# Substitutions in a minibinder against a DUF5937 domain-containing protein

Our target is a DUF5937 domain-containing protein from Bacillales.

Target sequence: MILIPLSGHSPLPHKISYSVSPLYELAASLHALAQETPDPRLADWAADILAGFRAARIQSDWEYFRPMFTLAIPDAFDPLQTRGVMAVDDQYDYFFTLSEEAFANSLRPMLDAWEKTGEDVPLAADLQEDPAFVKGRFNLFISTYWQLFFASQWEALAPRFVREAERIHLSLRSLDEITAYLRTIAPRFRYDAEQEQLVWENGAPDAQHVQQLVLYPSHFYTGAASLAKKGACAHLLYHFEQCKTPC

Starting binder sequence: DVLDKLYERHKDFQDFVKELVKDFNEDSDGSDEDFKEKFKRRMEYLAEFFLDEFKKLVDEFDEDSDEELLEKRADIIIEVFKKMAKSLVKKYNN

Structure prediction before any mutation:
Amino acid sequence: MILIPLSGHSPLPHKISYSVSPLYELAASLHALAQETPDPRLADWAADILAGFRAARIQSDWEYFRPMFTLAIPDAFDPLQTRGVMAVDDQYDYFFTLSEEAFANSLRPMLDAWEKTGEDVPLAADLQEDPAFVKGRFNLFISTYWQLFFASQWEALAPRFVREAERIHLSLRSLDEITAYLRTIAPRFRYDAEQEQLVWENGAPDAQHVQQLVLYPSHFYTGAASLAKKGACAHLLYHFEQCKTPC
Amino acid sequence: DVLDKLYERHKDFQDFVKELVKDFNEDSDGSDEDFKEKFKRRMEYLAEFFLDEFKKLVDEFDEDSDEELLEKRADIIIEVFKKMAKSLVKKYNN
Repeated sequence: MILIPLSGHSPLPHKISYSVSPLYELAASLHALAQETPDPRLADWAADILAGFRAARIQSDWEYFRPMFTLAIPDAFDPLQTRGVMAVDDQYDYFFTLSEEAFANSLRPMLDAWEKTGEDVPLAADLQEDPAFVKGRFNLFISTYWQLFFASQWEALAPRFVREAERIHLSLRSLDEITAYLRTIAPRFRYDAEQEQLVWENGAPDAQHVQQLVLYPSHFYTGAASLAKKGACAHLLYHFEQCKTPC
Repeated sequence: DVLDKLYERHKDFQDFVKELVKDFNEDSDGSDEDFKEKFKRRMEYLAEFFLDEFKKLVDEFDEDSDEELLEKRADIIIEVFKKMAKSLVKKYNN
């Protein structure tokens, strides 16, 4: 289980924050696109994107990188230490600054997952043999997706993310308000009033203590809220716009 | 016409890439051999990859192609090559 203390010694905004990243949401959109059975709420969108990939002649590049996005949103896209709503310009150059070695290392959890499934993934073999080739192909694919398809979607979505950031900020005025909000977005969270801590049951053998909770609201992530430990922080990925019927 | 413009852009990109690789190889001739050879290979590899991507774009163009979309993709190929080549030159000089 993951334990997050909310003791009165530190203000709530020091314990609970949020991160809104266009680059992370781009990765969430590719994760949604990679699913064999897309969420019905995204089915029309997914069909439009795949038609766009054909028109732009990048369908084979997508199929090459698709395994990278199938199991999870890759850690390479996580803004880690950055909080608040990030500007597009701040995020766009990230990939070009990564070394080939850092890029390959950021995919190590994904490589481990592929080994467990036994799948033969050309991307994995190419990363071992020629990481420069994979990095060049990756930079081109992501830049193409960003500029041709994602940038306009982010423009349409950005005001909704700003409103979510405002909701989180207002909820941090009191413990009662933030714990009530957490119950709506992540019912698996429990507040232990005796220990003054949040509790997340994850099936791990030992309790894991973290000092901060970071909320990662997403439009394209449509699954149940997911918590991951990232050093001294826990990152809560959640869908902040709930569709009550299939689109 | 878009196809005629793409052929001209392909030729211009070929000339640009060839000149960039030539200049990089000439400027680096006085460096340590192992270090120089590693970066020369990486620059040549980068150039070959992006030239091939542009060639694929031109070769696959047809009447059913979305002309505006493919022109934007050509812009992106050139842009990404320039950024990566600049990054490689910076790493070599540091």

Every structure here is computed rather than measured, and each effect on binding is a judgment drawn from how a model rates the predicted interface.

## F49->Y/D66->L/L69->K/I76->V

We begin with F49->Y/D66->L/L69->K/I76->V, a poorer predicted binder than the starting design. On the binder's third helix, I76 lies against target S143, T144, Q147 and L148, and the shorter valine no longer reaches L148. Lysine at binder position 69 trades nonpolar contact with target A55, A56 and L148 for a hydrogen bond to the L148 backbone and contact with F149. Binder Y49 loses target G136, while binder L66 picks up A55. Looser packing may be the cost, but we cannot single out a substitution.

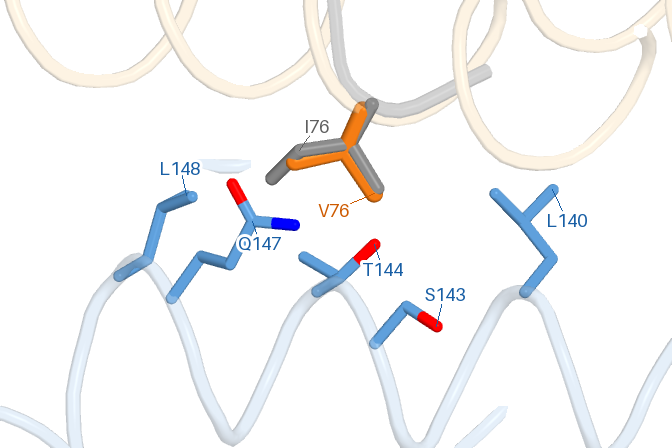
I76->V beside target L140, S143, T144, Q147 and L148, with the old side chain gray, the new one orange and target residues blue. Throughout, dashed lines are the polar contacts of just the one model drawn; the discussion ignores those that don't recur across predictions.

## F49->I/L69->N/R73->L/E79->D

The mutant F49->I/L69->N/R73->L/E79->D is a far poorer predicted binder. The model cannot place it reliably, so we know only what is taken away. That includes the binder's F49 ring against target F133, G136, R137 and L140, its R73 salt bridge to target D61, and the E79 side chain that hydrogen-bonds to target Q147.

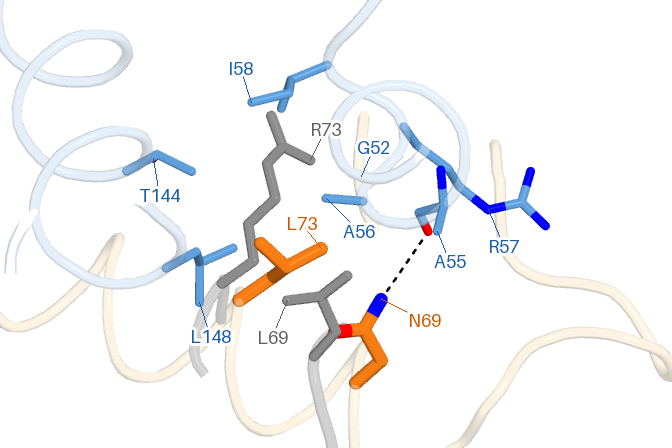
R73->L and L69->N, with target A55, A56, I58, T144 and L148.

## R73->F/M84->R

With R73->F/M84->R, we get a much poorer predicted binder. Binder M84 normally rests against target F96, G136 and N139. Arginine leaves that patch and pairs with target E100, but also approaches the positive K135. Binder F73 exchanges the D61 salt bridge for contact with target L140 and T144, while binder F49 and F50 both lose L140. The bulky newcomers may be disturbing the nonpolar center of the interface.

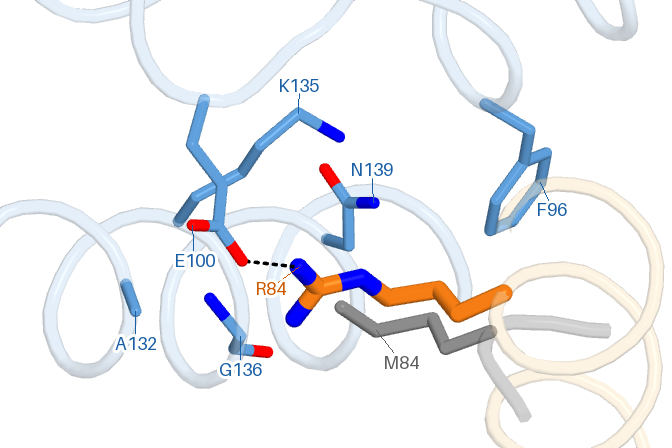
M84->R, with target F96, E100, K135, G136 and N139.

## S65->T/L70->K/I76->R/M84->Y

Next comes S65->T/L70->K/I76->R/M84->Y, a far poorer predicted binder with no trustworthy bound structure. Charges replace binder L70, which touches target A56, and I76, which lies along the target helix bearing T144. A broad ring replaces flexible M84, and the loop serine bonded to target R57 gains a methyl group. Charge on these greasy surfaces is a plausible problem.

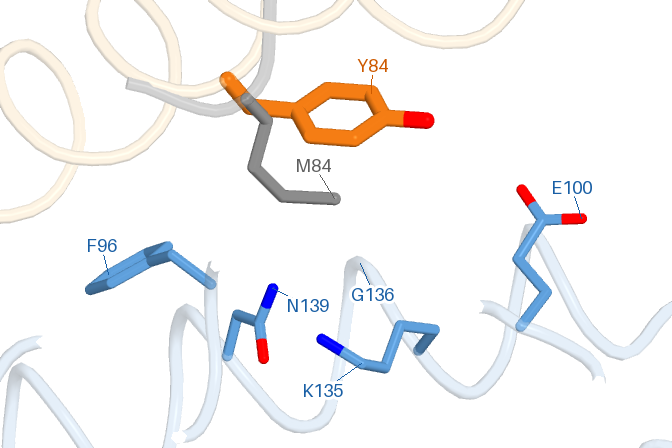
M84->Y laid onto the earlier design's pose, near target F96, K135, G136 and N139.

## E53->K/S65->Y/I76->Q/V80->Y

E53->K/S65->Y/I76->Q/V80->Y also makes a much poorer predicted binder, and its placement is uncertain. Binder V80 fits among target F96, N139 and L140, where tyrosine may be too large, and glutamine makes position 76 polar. Reversing the charge of binder E53 could ease its repulsion with target D61, but we see no net benefit.

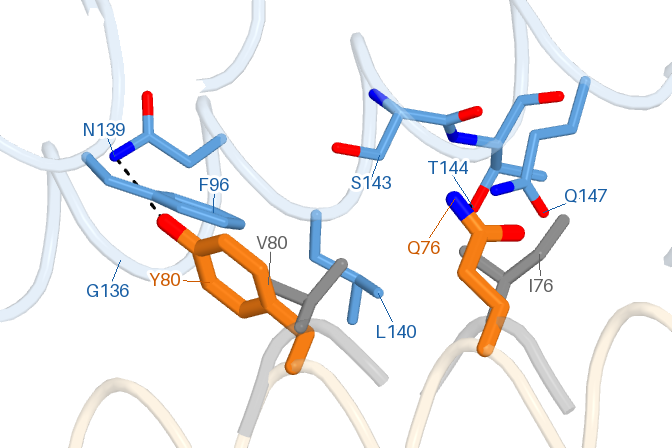
V80->Y and I76->Q, with target F96, N139, L140, S143, T144 and Q147.

## Y45->A/L69->Q

For Y45->A/L69->Q, predicted binding is essentially unchanged, and we keep the starting design. Binder Y45 only grazes target D130 and F133, so alanine gives up little. Binder Q69 keeps target A56 but lets go of A55 and L148, and binder S65 loses its hydrogen bond to target R57. These peripheral contacts appear dispensable here.

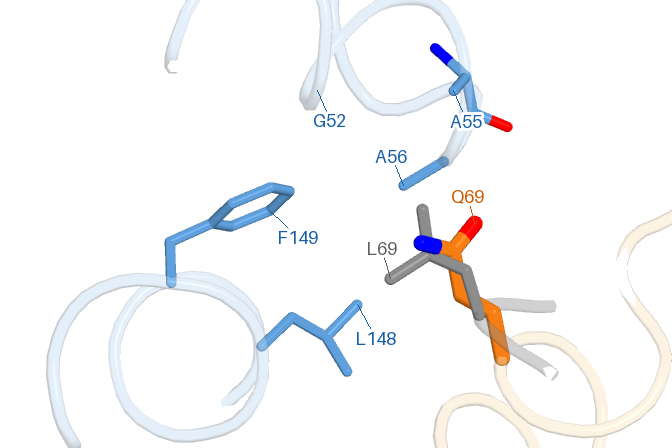
L69->Q, with target A55, A56, L148 and F149.

## R73->I/K90->I

The pair R73->I/K90->I gives a better predicted binder. On the third helix, R73 gives up target I58 and the D61 salt bridge, and isoleucine settles against target A56. Position 90 has no lasting contact before or after. Binder E53 no longer sits near the negative target D61, although binder F49 loses L140 and binder E60 loses its backbone hydrogen bond to R57.

Relieved repulsion and a compact nonpolar contact may help. However, leucine and phenylalanine at 73 appear in much poorer mutants, and neither of the present substitutions is tested alone. We carry both forward in the best design so far.

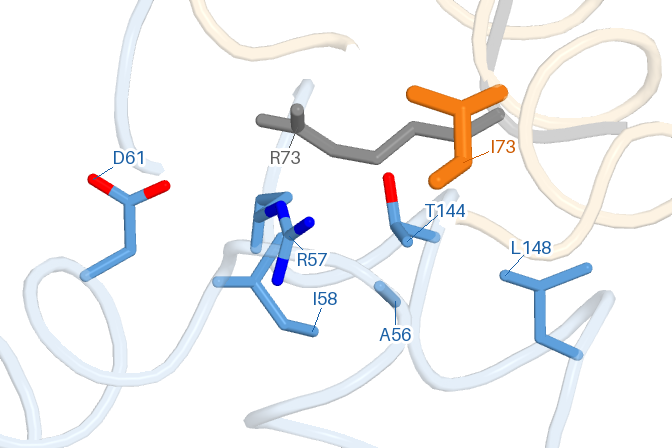
R73->I, with target A56, R57, I58, D61, T144 and L148.

## F49->V/I76->E/I77->R/E79->F

Against that new reference, F49->V/I76->E/I77->R/E79->F is a far poorer predicted binder. No dependable complex emerges. Binder I76 and I77 ordinarily cover target L148 and L140, respectively, and burying charges there would probably be expensive. The binder also loses the F49 ring and its hydrogen-bonding partner for target Q147.

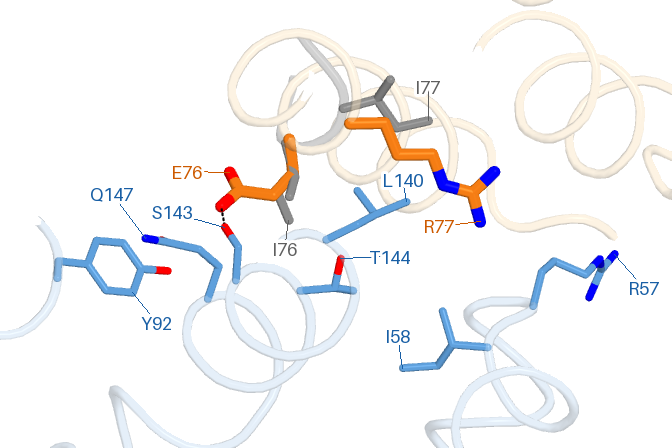
I76->E and I77->R, with target L140, S143, T144 and Q147.

## F50->S/E79->T

F50->S/E79->T yields a poorer predicted binder than the best design so far. Binder F50, on the second helix, leans on target L140, and E79 hydrogen-bonds to target Q147. Neither shorter replacement holds a contact, suggesting that reach matters at one or both sites. Binder E60 regains its backbone bond to target R57, apparently without making up the difference.

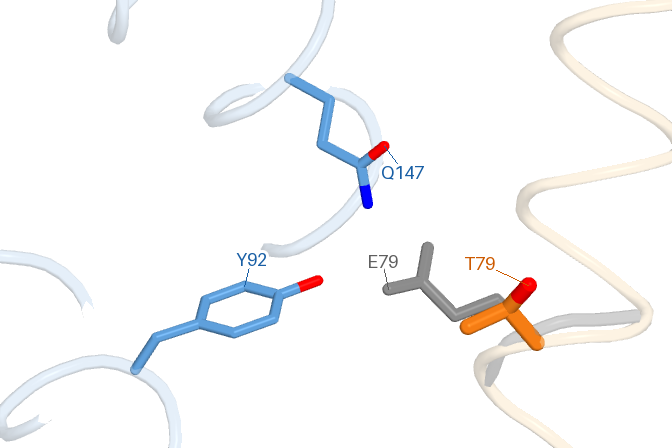
E79->T, with target Y92 and Q147.

## E53->R/V80->P/M84->L/K91->M

A much poorer predicted binder results from E53->R/V80->P/M84->L/K91->M, whose position on the target remains unresolved. Proline at binder position 80 removes a backbone hydrogen-bond donor and could bend the third helix just where it meets target F96 and L140. Methionine's side chain cannot repeat the hydrogen bond from binder K91 to the target T97 backbone. The effects of the changes at 53 and 84 stay hidden among these.

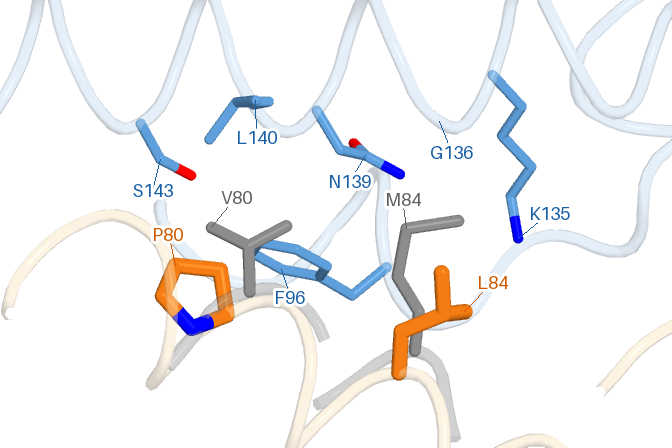
M84->L and V80->P laid onto the earlier design's pose, near target F96, G136, N139 and L140.

## F49->G/L69->I

With F49->G/L69->I, the design becomes a poorer predicted binder. Glycine erases the contact of binder F49 with target F133, G136 and R137, and tends to destabilize helices. Binder I69 retains only target A56. Since glutamine at 69 makes the same retreat with little effect, the missing ring is the likelier cause.

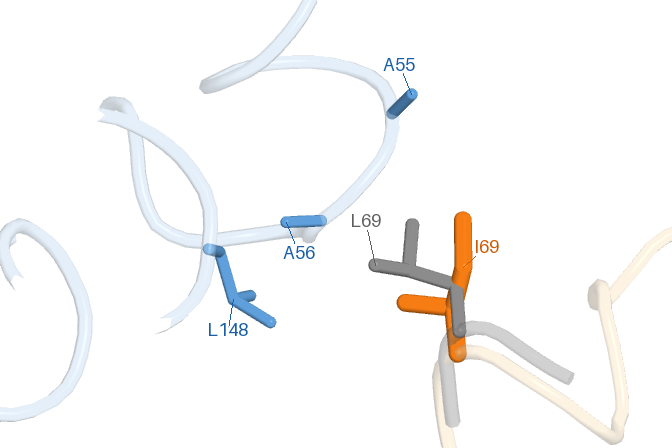
L69->I, with target A55, A56 and L148.

## R42->H/I76->S

Now take R42->H/I76->S, a far poorer predicted binder. At binder position 42, the salt bridge to target E100 becomes a hydrogen bond. Binder S76 hydrogen-bonds to target S143 and T144 but abandons Q147 and L148. Nearby binder residues suffer too: L69 loses target A55, E79 loses Q147 and V80 loses F96. The new polar bonds seem a poor substitute for isoleucine's bulk.

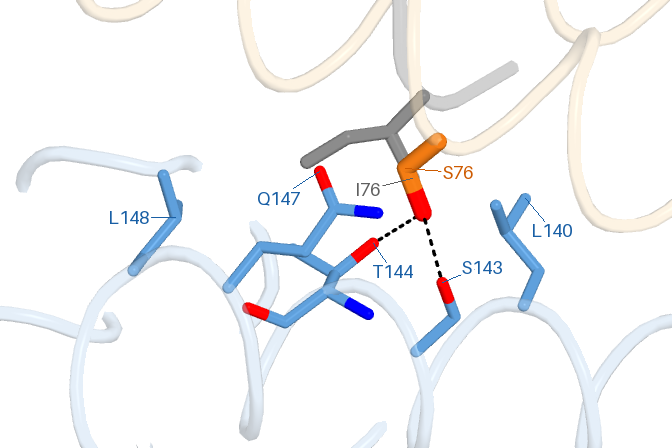
I76->S, with target L140, S143, T144, Q147 and L148.

## Y7->K/R9->K/R42->N/K91->Q

The combination Y7->K/R9->K/R42->N/K91->Q is a better predicted binder. Positions 7 and 9, on the first helix, stay clear of the target. Binder N42 hydrogen-bonds to target E100, so a salt bridge is apparently unnecessary there. Binder Q91 stays against target S99 and shifts the backbone hydrogen bond from T97 to L98.

Elsewhere, binder E60 takes over from D62 as the salt-bridge partner of target R57 and regains its backbone bond, while binder I73 reaches target L148. These adjustments may help, though no substitution can claim the credit alone. All four enter the best design so far.

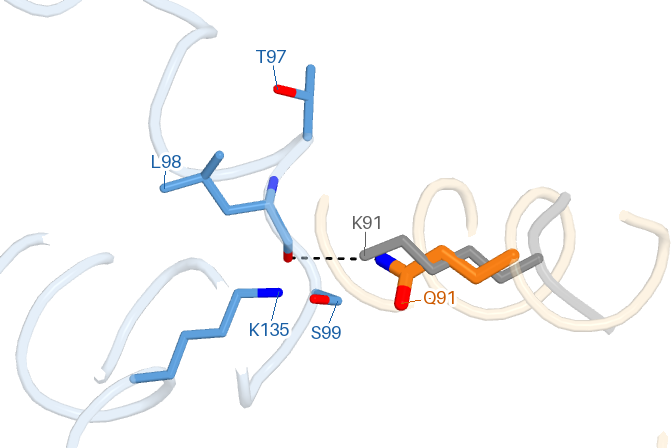
K91->Q, with target T97, L98, S99 and K135.

## K11->D/K55->Q

K11->D/K55->Q is a comparable predicted binder, and we do not carry it forward. These binder positions, on the first and second helices, make no persistent contact with the target in either form, which probably explains why their charges matter so little.

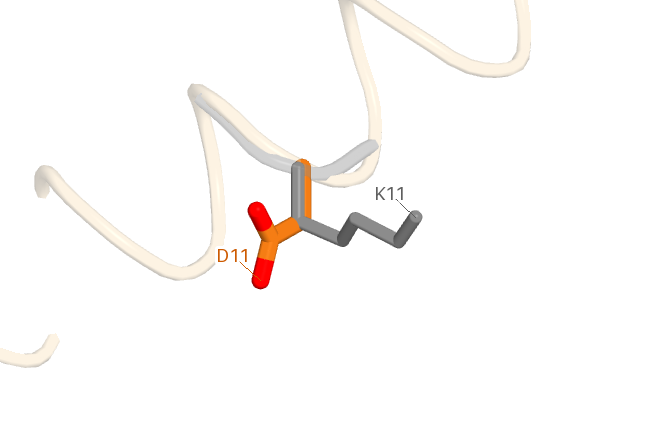
K11->D, with no target residue close enough to be drawn.

## E53->T/F61->I/S65->T/K83->Y

From E53->T/F61->I/S65->T/K83->Y we obtain a much poorer predicted binder. Tyrosine at binder position 83 stays against target F96 but cannot form lysine's salt bridge to D93. Binder M84 also loses F96, and Q91 its bond to target L98, so this end of the helix may be loosening. Binder T53 only brushes target L140, and I61 drops a faint contact with target R57, whereas T65 preserves the hydrogen bond to that arginine.

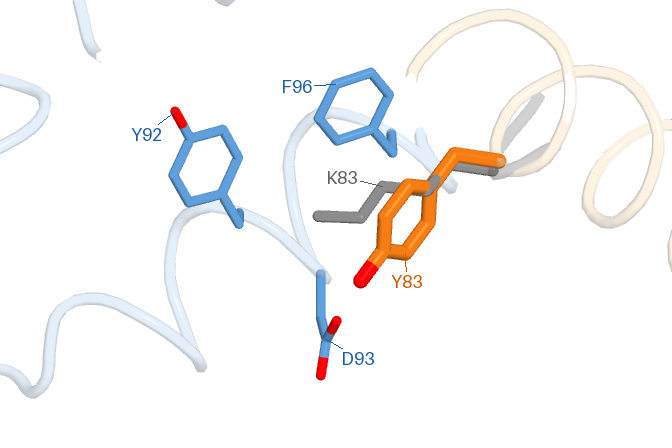
K83->Y, with target Y92, D93 and F96.

## F61->L/L69->H

The mutant F61->L/L69->H is a poorer predicted binder. Binder L61, in the loop, loses a light touch on target R57, and H69 keeps target A56 and L148 but not A55. The R57 salt bridge returns from binder E60 to D62, and binder Q91 loses its bond to target L98. Given the earlier tolerance of glutamine at 69, the local contacts do not clearly explain this result.

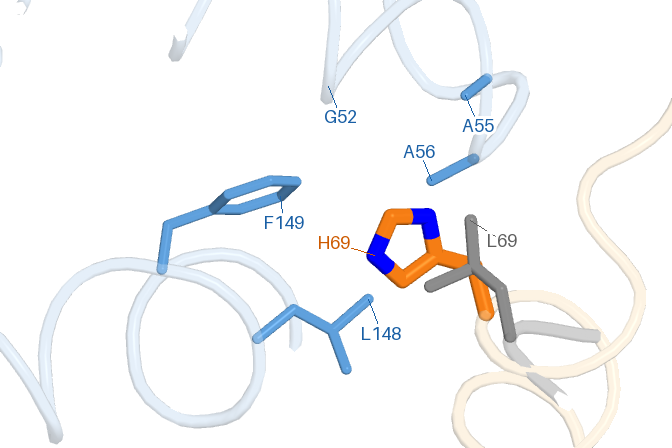
L69->H, with target A55, A56, L148 and F149.

## V80->E/S87->W

V80->E/S87->W produces a far poorer predicted binder. Binder E80 hydrogen-bonds to target Y92 and S143 and still touches L140, but leaves F96 and N139. Binder W87 lies against target T97, sacrificing serine's hydrogen bond to the F96 backbone. Binder F49, I76 and E79 lose target G136, S143 and Q147, respectively. A partly buried charge, an oversized ring or both may be unseating the binder.

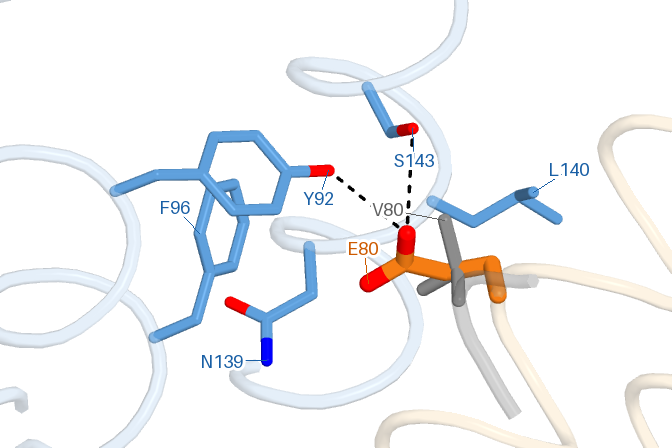
V80->E, with target Y92, F96, N139, L140 and S143.

## What this target wants from a binder

The best design overall carries Y7->K/R9->K/R42->N/R73->I/K90->I/K91->Q. It is a better predicted binder than the start, with a confidently modelled interface.

Final binder sequence: DVLDKLKEKHKDFQDFVKELVKDFNEDSDGSDEDFKEKFKRNMEYLAEFFLDEFKKLVDEFDEDSDEELLEKIADIIIEVFKKMAKSLVIQYNN

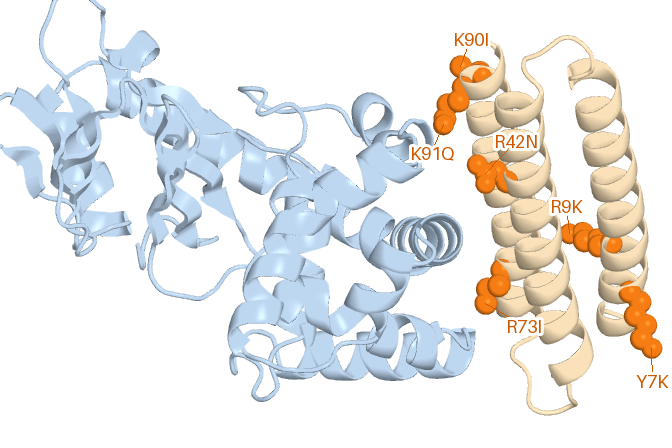
The final complex, with the target pale blue, the binder pale orange and side chains that differ from the start as orange spheres.

The predictions favor a nonpolar center laid along the target helix from F133 to L148 and against target F96. The binder's third helix supplies aliphatic I76, I77 and V80 and flexible M84, while its second helix adds aromatic F49 and F50. Isoleucine at binder position 73 extends this surface to target A56 and L148.

Around the center, they favor polar side chains of suitable reach: binder K83 for target D93, E79 for Q147, E60 for R57, N42 for E100, and S87 and Q91 for the backbone at F96 and L98. Binder positions 11 and 55 appear permissive, and 69 accepts glutamine in the starting background.

Because substitutions always come in groups, the cautions are patterns rather than isolated effects. The predictions argue against shrinking binder F49, F50 or I76, putting charges at 76, 77, 80 or 84, and introducing proline or bulky rings at 80, 83, 84 or 87. Above all, they disfavor trading central packing for a new hydrogen bond or salt bridge.